Client: The target is a post-transcriptional regulator from Pullulanibacillus: MHTMDKPIVHGEWDKRLQDLKPFIESKLQEFRLLGLTHIKEKELWAFIKEKMEKEGKKQKKQEWHLYEVVGHIMSVSVNDYMNKIRLEMFQGEDLLTMTQELL

The starting nanobody, numbered sequentially along its chain, is: QVQLQESGGGLVQSGGSLRLSCAASRNIGSLLAVGWYRQAPGNQRELVASIFIDGSIEYVDSVKGRFTISRDIAENTVYLQMNSLNPEDTAVYYCKGLYEVNGVINAYWGKGTQVTVSS

Consultant: All the structures and binding outcomes here are computed predictions, not measurements.

Client: The first mutant is A33M/E100R. The binder's A33, in CDR1, grazes target I85 and M89, while E100, in CDR3, lies against the like-charged target E43. Would you expect these swaps to help engagement?

Consultant: No, they should hinder it severely, and no reliable pose emerges. Arginine ought to suit E43, so the bulkier methionine may be the problem, but the effects can't be separated.

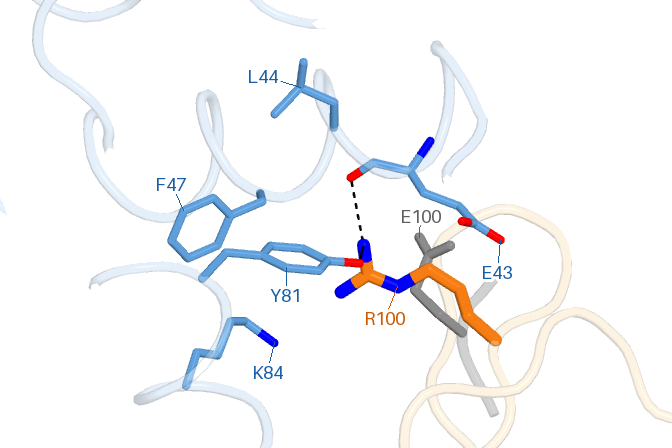
E100R near target E43, Y81 and K84, with the old side chain gray, the new one orange and target residues blue. Throughout, dashed lines are the polar contacts of just the one model drawn; the text follows the consensus of the predictions, so the two can differ.

Client: Rank G35Y/I53V against the current lead. Binder G35 skims target M89, and I53 in CDR2 rests on target L36 and M82.

Consultant: The lead is predicted to bind far more strongly, and the mutant's placement is uncertain. Tyrosine may crowd M89, while valine shortens a hydrophobic contact.

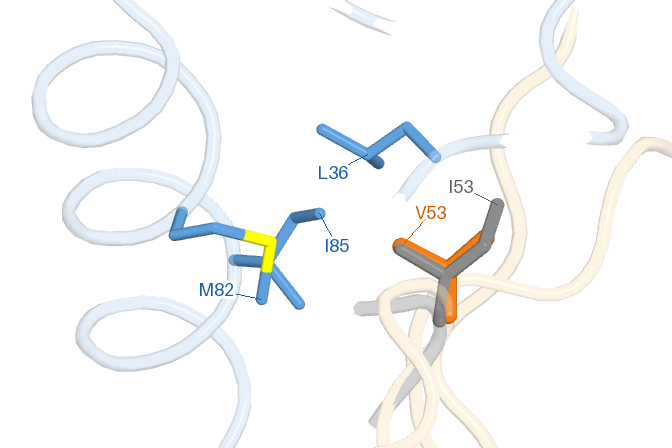
I53V overlaid on the earlier pose, beside target L36, M82 and I85.

Client: Does the model show better binding with L32P/G35E? Binder L32 leans on target I85, and G35 is beside target M89.

Consultant: No, far worse, with no dependable pose. Proline could distort CDR1, and glutamate could put a charge against greasy M89.

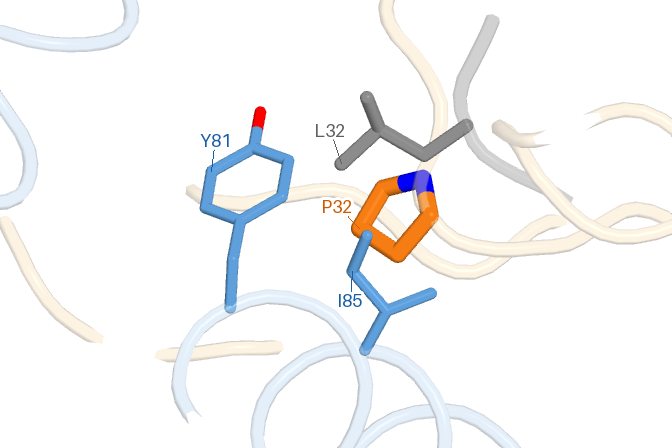
L32P overlaid on the earlier pose, near target Y81 and I85.

Client: Is A33D/E100M predicted to bind more strongly? It replaces the alanine by target I85 and M89 and the glutamate on target E43.

Consultant: No, it appears weaker, and its pose is unresolved. Burying aspartate against hydrophobic residues may cost more than relieving the repulsion gains.

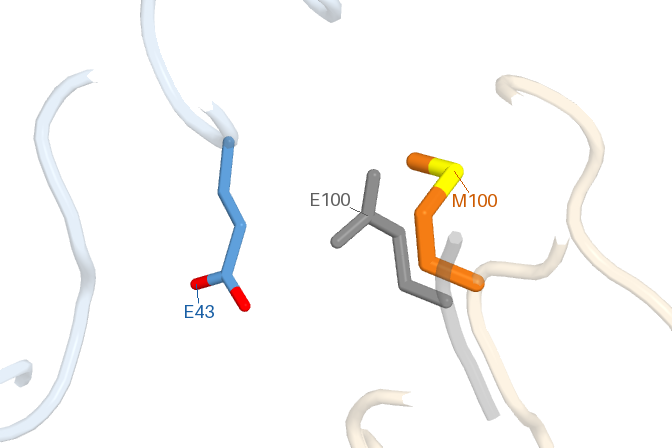
E100M overlaid on the earlier pose, next to target E43.

Client: Would you expect G35W/E100L to help, at the spots facing target M89 and E43?

Consultant: No, it should hinder engagement badly. There is no trustworthy pose to inspect, but tryptophan probably overfills the space glycine leaves.

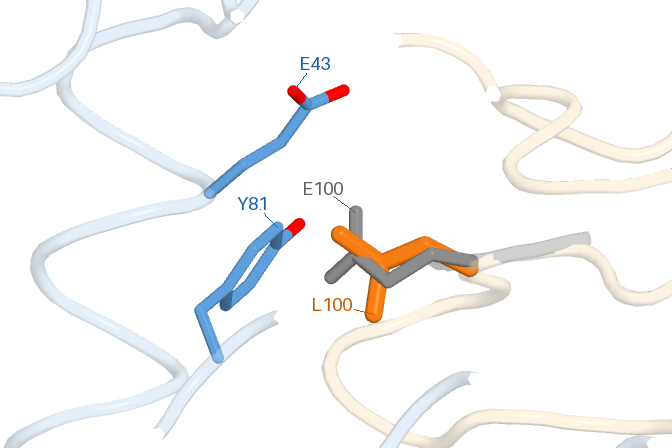
E100L overlaid on the earlier pose, near target E43 and Y81.

Client: How does G35F/L98M rank? Binder G35 borders target M89, and L98 in CDR3 contacts target I85, E88 and M89.

Consultant: The lead comes out far stronger in the prediction, and the mutant finds no convincing pose. Methionine is a mild replacement for leucine, so I suspect the ring at 35.

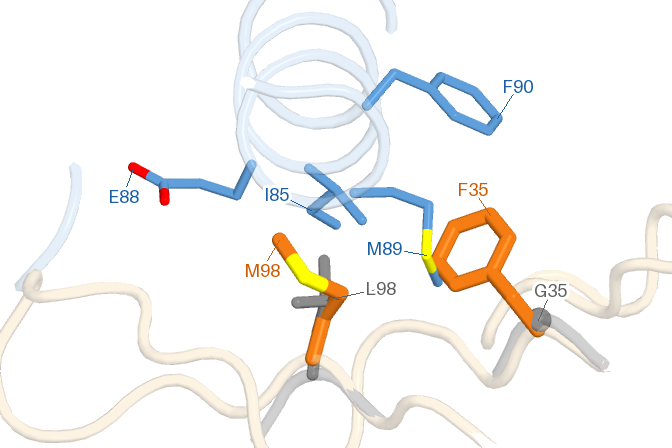
L98M and G35F overlaid on the earlier pose, with target I85, E88, M89 and F90.

Client: Is modelled binding better with F52Y/S56D in CDR2? F52 nestles among target M82, I85, R86, M89 and F90, while S56 brushes R86.

Consultant: No, about the same. Tyrosine keeps those contacts except F90, and D56 forms a salt bridge with R86. Gain and loss may cancel, and the starting design remains the lead.

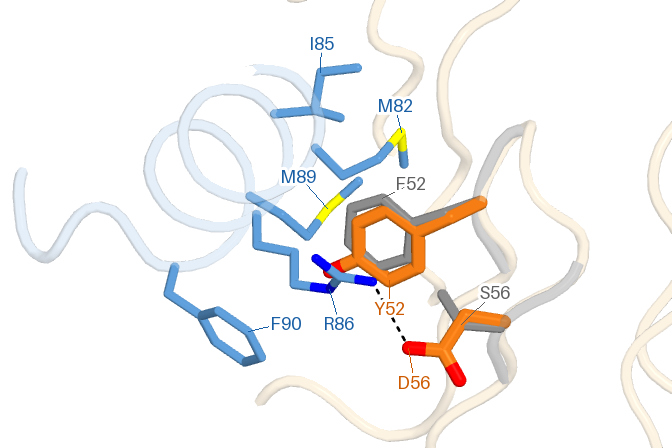
F52Y and S56D by target M82, I85, R86, M89 and F90, with the old binder overlaid on the new pose.

Client: Is A33S/G35S predicted to bind more strongly? Both binder residues lightly touch target M89, and A33 also reaches I85.

Consultant: No, it appears weaker, with an uncertain pose. Even small hydroxyl groups may be unwelcome against this hydrophobic patch.

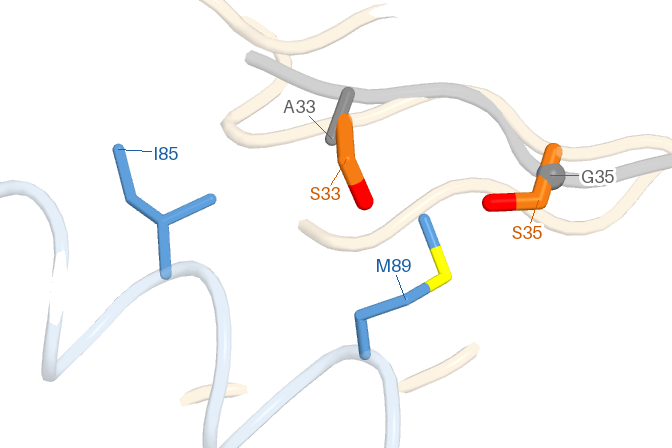
A33S and G35S overlaid on the earlier pose, near target I85 and M89.

Client: Would you expect A33D/I53T/V101I to help? Binder A33 borders target I85 and M89, I53 meets L36 and M82, and V101 has no lasting contact.

Consultant: No, it should hinder engagement greatly, and the model can't place it reliably. Putting polar groups at two hydrophobic contacts is a plausible cause.

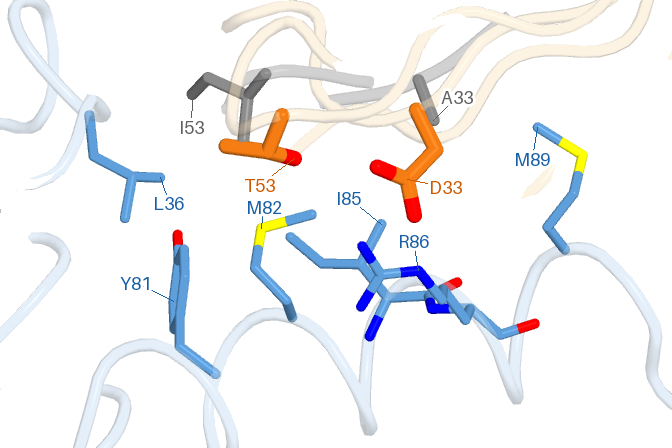
I53T and A33D overlaid on the earlier pose, among target L36, M82, I85 and M89.

Client: Rank E58D/K96R/V101S against the lead. Binder E58 and V101 make no consistent contact, while K96 lies on target M89 and hydrogen-bonds to its backbone.

Consultant: The mutant is predicted to be stronger and becomes the current lead. The pose shifts, and D58 takes over the salt bridge to target R86 from binder D54. R96 hydrogen-bonds to the target backbone at E88 and M89, touches G92 and pairs with the target's E101. Binder S101 just grazes E43, and framework residues Y37 and L47 gain contacts with target G92 and E93, respectively. Arginine's multiple hydrogen-bond donors may suit this helix end, though no swap is tested alone.

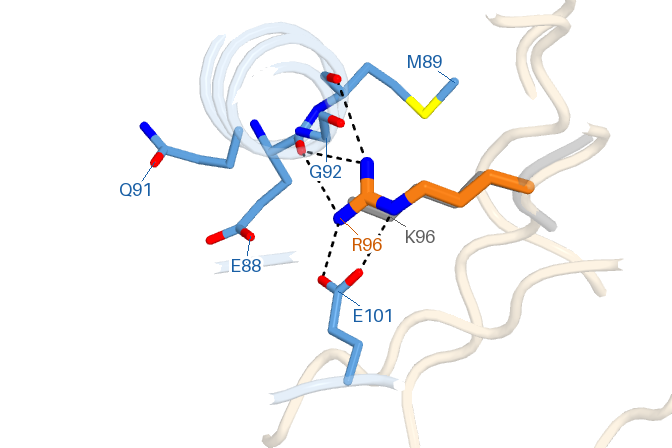
K96R by target E88, M89, G92 and E101, with the old binder overlaid on the new pose.

Client: Is modelled binding better with G29L/E100P? In this lead, G29's backbone hydrogen-bonds to target H38, and E100 sits on target E43 while hydrogen-bonding to Y81.

Consultant: Yes, better, so both swaps carry forward. L29 rests against H38, P100 stays on E43, and the backbones of binder N102 and G103 now hydrogen-bond to E43. Proline removes a negative charge and may hold CDR3 in a shape that offers those bonds.

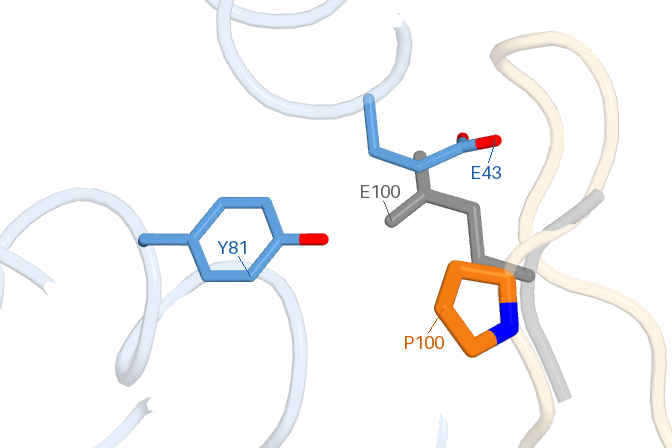
E100P beside target E43 and Y81.

Client: Is L98I/P100L/S101Y predicted to bind more strongly? Binder L98 contacts target E88 and M89, P100 lies on E43, and S101 skims it.

Consultant: No, it appears much weaker. I98 and L100 keep the same partners, and Y101 finds none. However, binder 102 and 103 lose their backbone bonds to E43, and R96 loses its bond to M89, suggesting that CDR3's shape has changed.

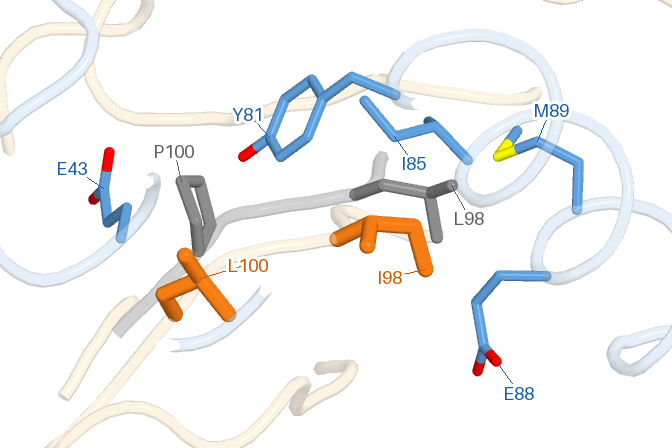
L98I and P100L with target E43, Y81, I85, E88 and M89.

Client: Would you expect P100E/S101V to help? It restores the starting residues at those two spots by target E43.

Consultant: No, it should hinder engagement. E100 regains target Y81 but brings like charge to E43, V101 makes no stable contact, and the backbone bonds to E43 vanish again. Leucine at 100 also goes with losing them, so shape probably matters beyond charge, although both mutants alter 101 too.

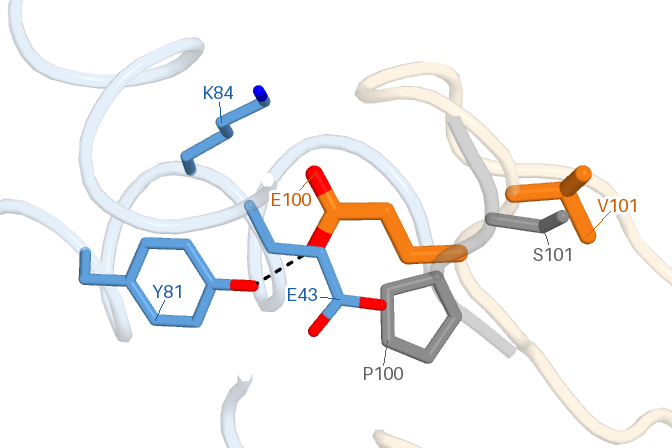
P100E and S101V near target E43, Y81 and K84.

Client: How does S30T/F52D rank? Binder S30 brushes target H38, and F52 fits among target M82, I85, R86 and M89.

Consultant: The lead is predicted to bind more strongly. T30 settles on H38, and D52 keeps M82 and salt-bridges to R86, but loses I85 and M89. Framework contacts with target G92 and E93 go too. A charge pair apparently can't replace the ring's broad hydrophobic coverage.

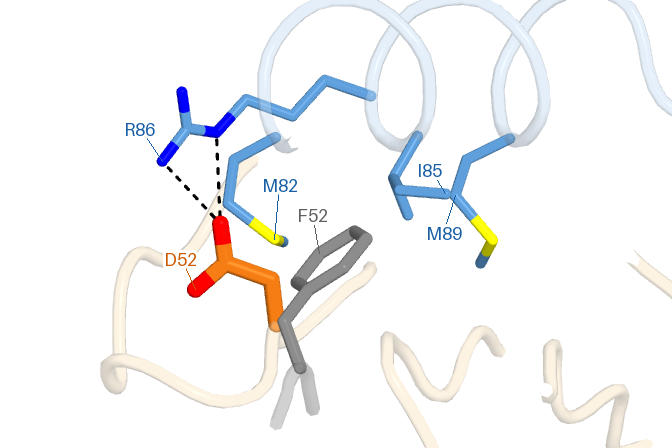
F52D among target M82, I85, R86 and M89.

Client: Is modelled binding better with S30N/R96P? S30 is the light contact with target H38, and R96 engages target E88, M89, G92 and E101.

Consultant: No, worse. N30 hydrogen-bonds to H38, but P96 holds nothing, the pose shifts, and binder Y37 leaves M89 and G92. Proline can't donate hydrogen bonds, so losing the arginine anchor probably outweighs the gain.

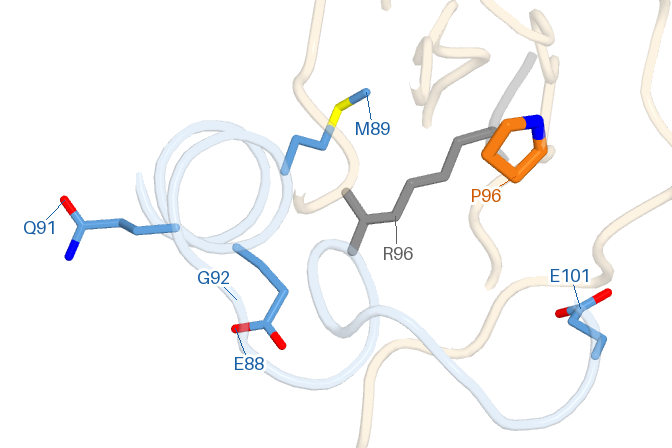
R96P near target E88, M89, G92 and E101.

Client: Is D54R/N102S predicted to bind more strongly? Binder D54 in CDR2 touches target M82, while N102 hydrogen-bonds to target K42 and, through its backbone, E43.

Consultant: Yes, it appears stronger and becomes the current lead. R54 lies along target L36 and V78 and hydrogen-bonds to N79 and the backbone of L34. S102 gives up K42 but keeps E43. Arginine's long stem and polar tip seem suited to this mixed surface.

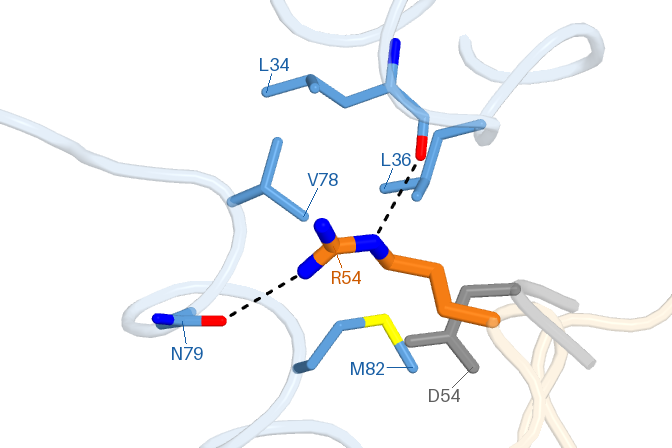
D54R among target L34, L36, V78, N79 and M82.

Client: Would you expect L29I/S102N to help? Binder L29 now only skims target T37 and H38, and S102's backbone bonds to target E43.

Consultant: No, predicted engagement seems unaffected, so the lead stays. I29 rests on H38, and N102 keeps the backbone bond, which needs no particular side chain. That points to R54 as the likelier source of the previous gain.

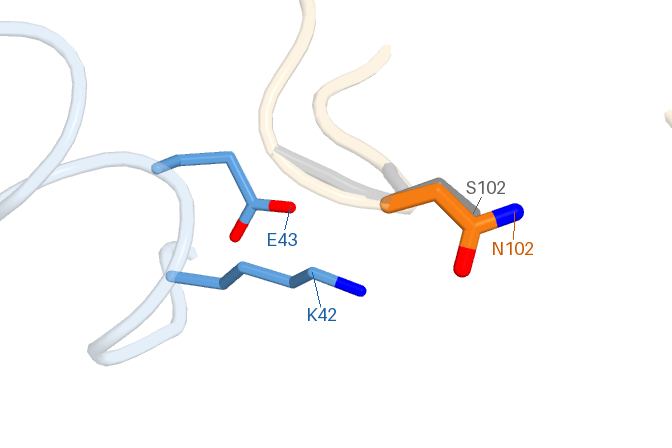
S102N beside target K42 and E43.

Client: Which design is best overall?

Consultant: The one carrying G29L/D54R/E58D/K96R/E100P/V101S/N102S. It is predicted to bind far better than the start, with a confidently modelled interface: QVQLQESGGGLVQSGGSLRLSCAASRNILSLLAVGWYRQAPGNQRELVASIFIRGSIDYVDSVKGRFTISRDIAENTVYLQMNSLNPEDTAVYYCRGLYPSSGVINAYWGKGTQVTVSS

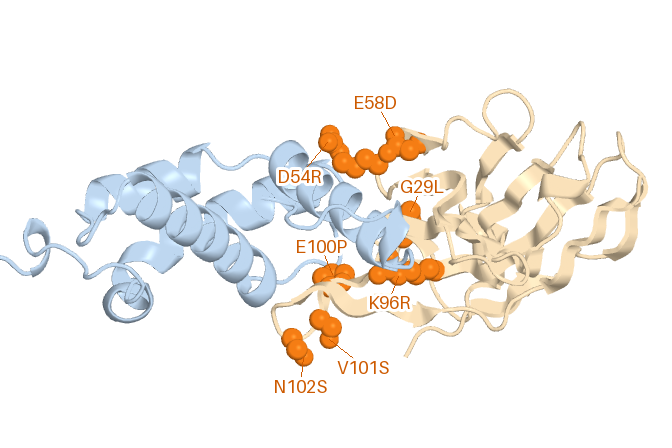
The final complex, with the target pale blue, the binder pale orange and side chains that differ from the start as orange spheres.

Client: What does this target want from a binder?

Consultant: The predictions favor hydrophobic coverage of target M82, I85 and M89, with an aromatic ring at binder 52 and aliphatic residues at 32, 53, 98 and 105. Around that core, they favor arginine at 96 for the target backbone at E88 and M89, aspartate at 58 for target R86, and arginine at 54 reaching target L34 and N79. Proline at 100, with serine at 101, appears to present CDR3's backbone to target E43, while framework Y37, R45, L47 and W109 engage the target from M89 to E93.

They disfavor aspartate at 52, proline at 96, and glutamate or leucine at 100. Binder A33 and G35 look best left alone, since every mutant with a larger or more polar residue there is predicted to be weaker. Those swaps always come paired with others, so the blame on any one remains an inference.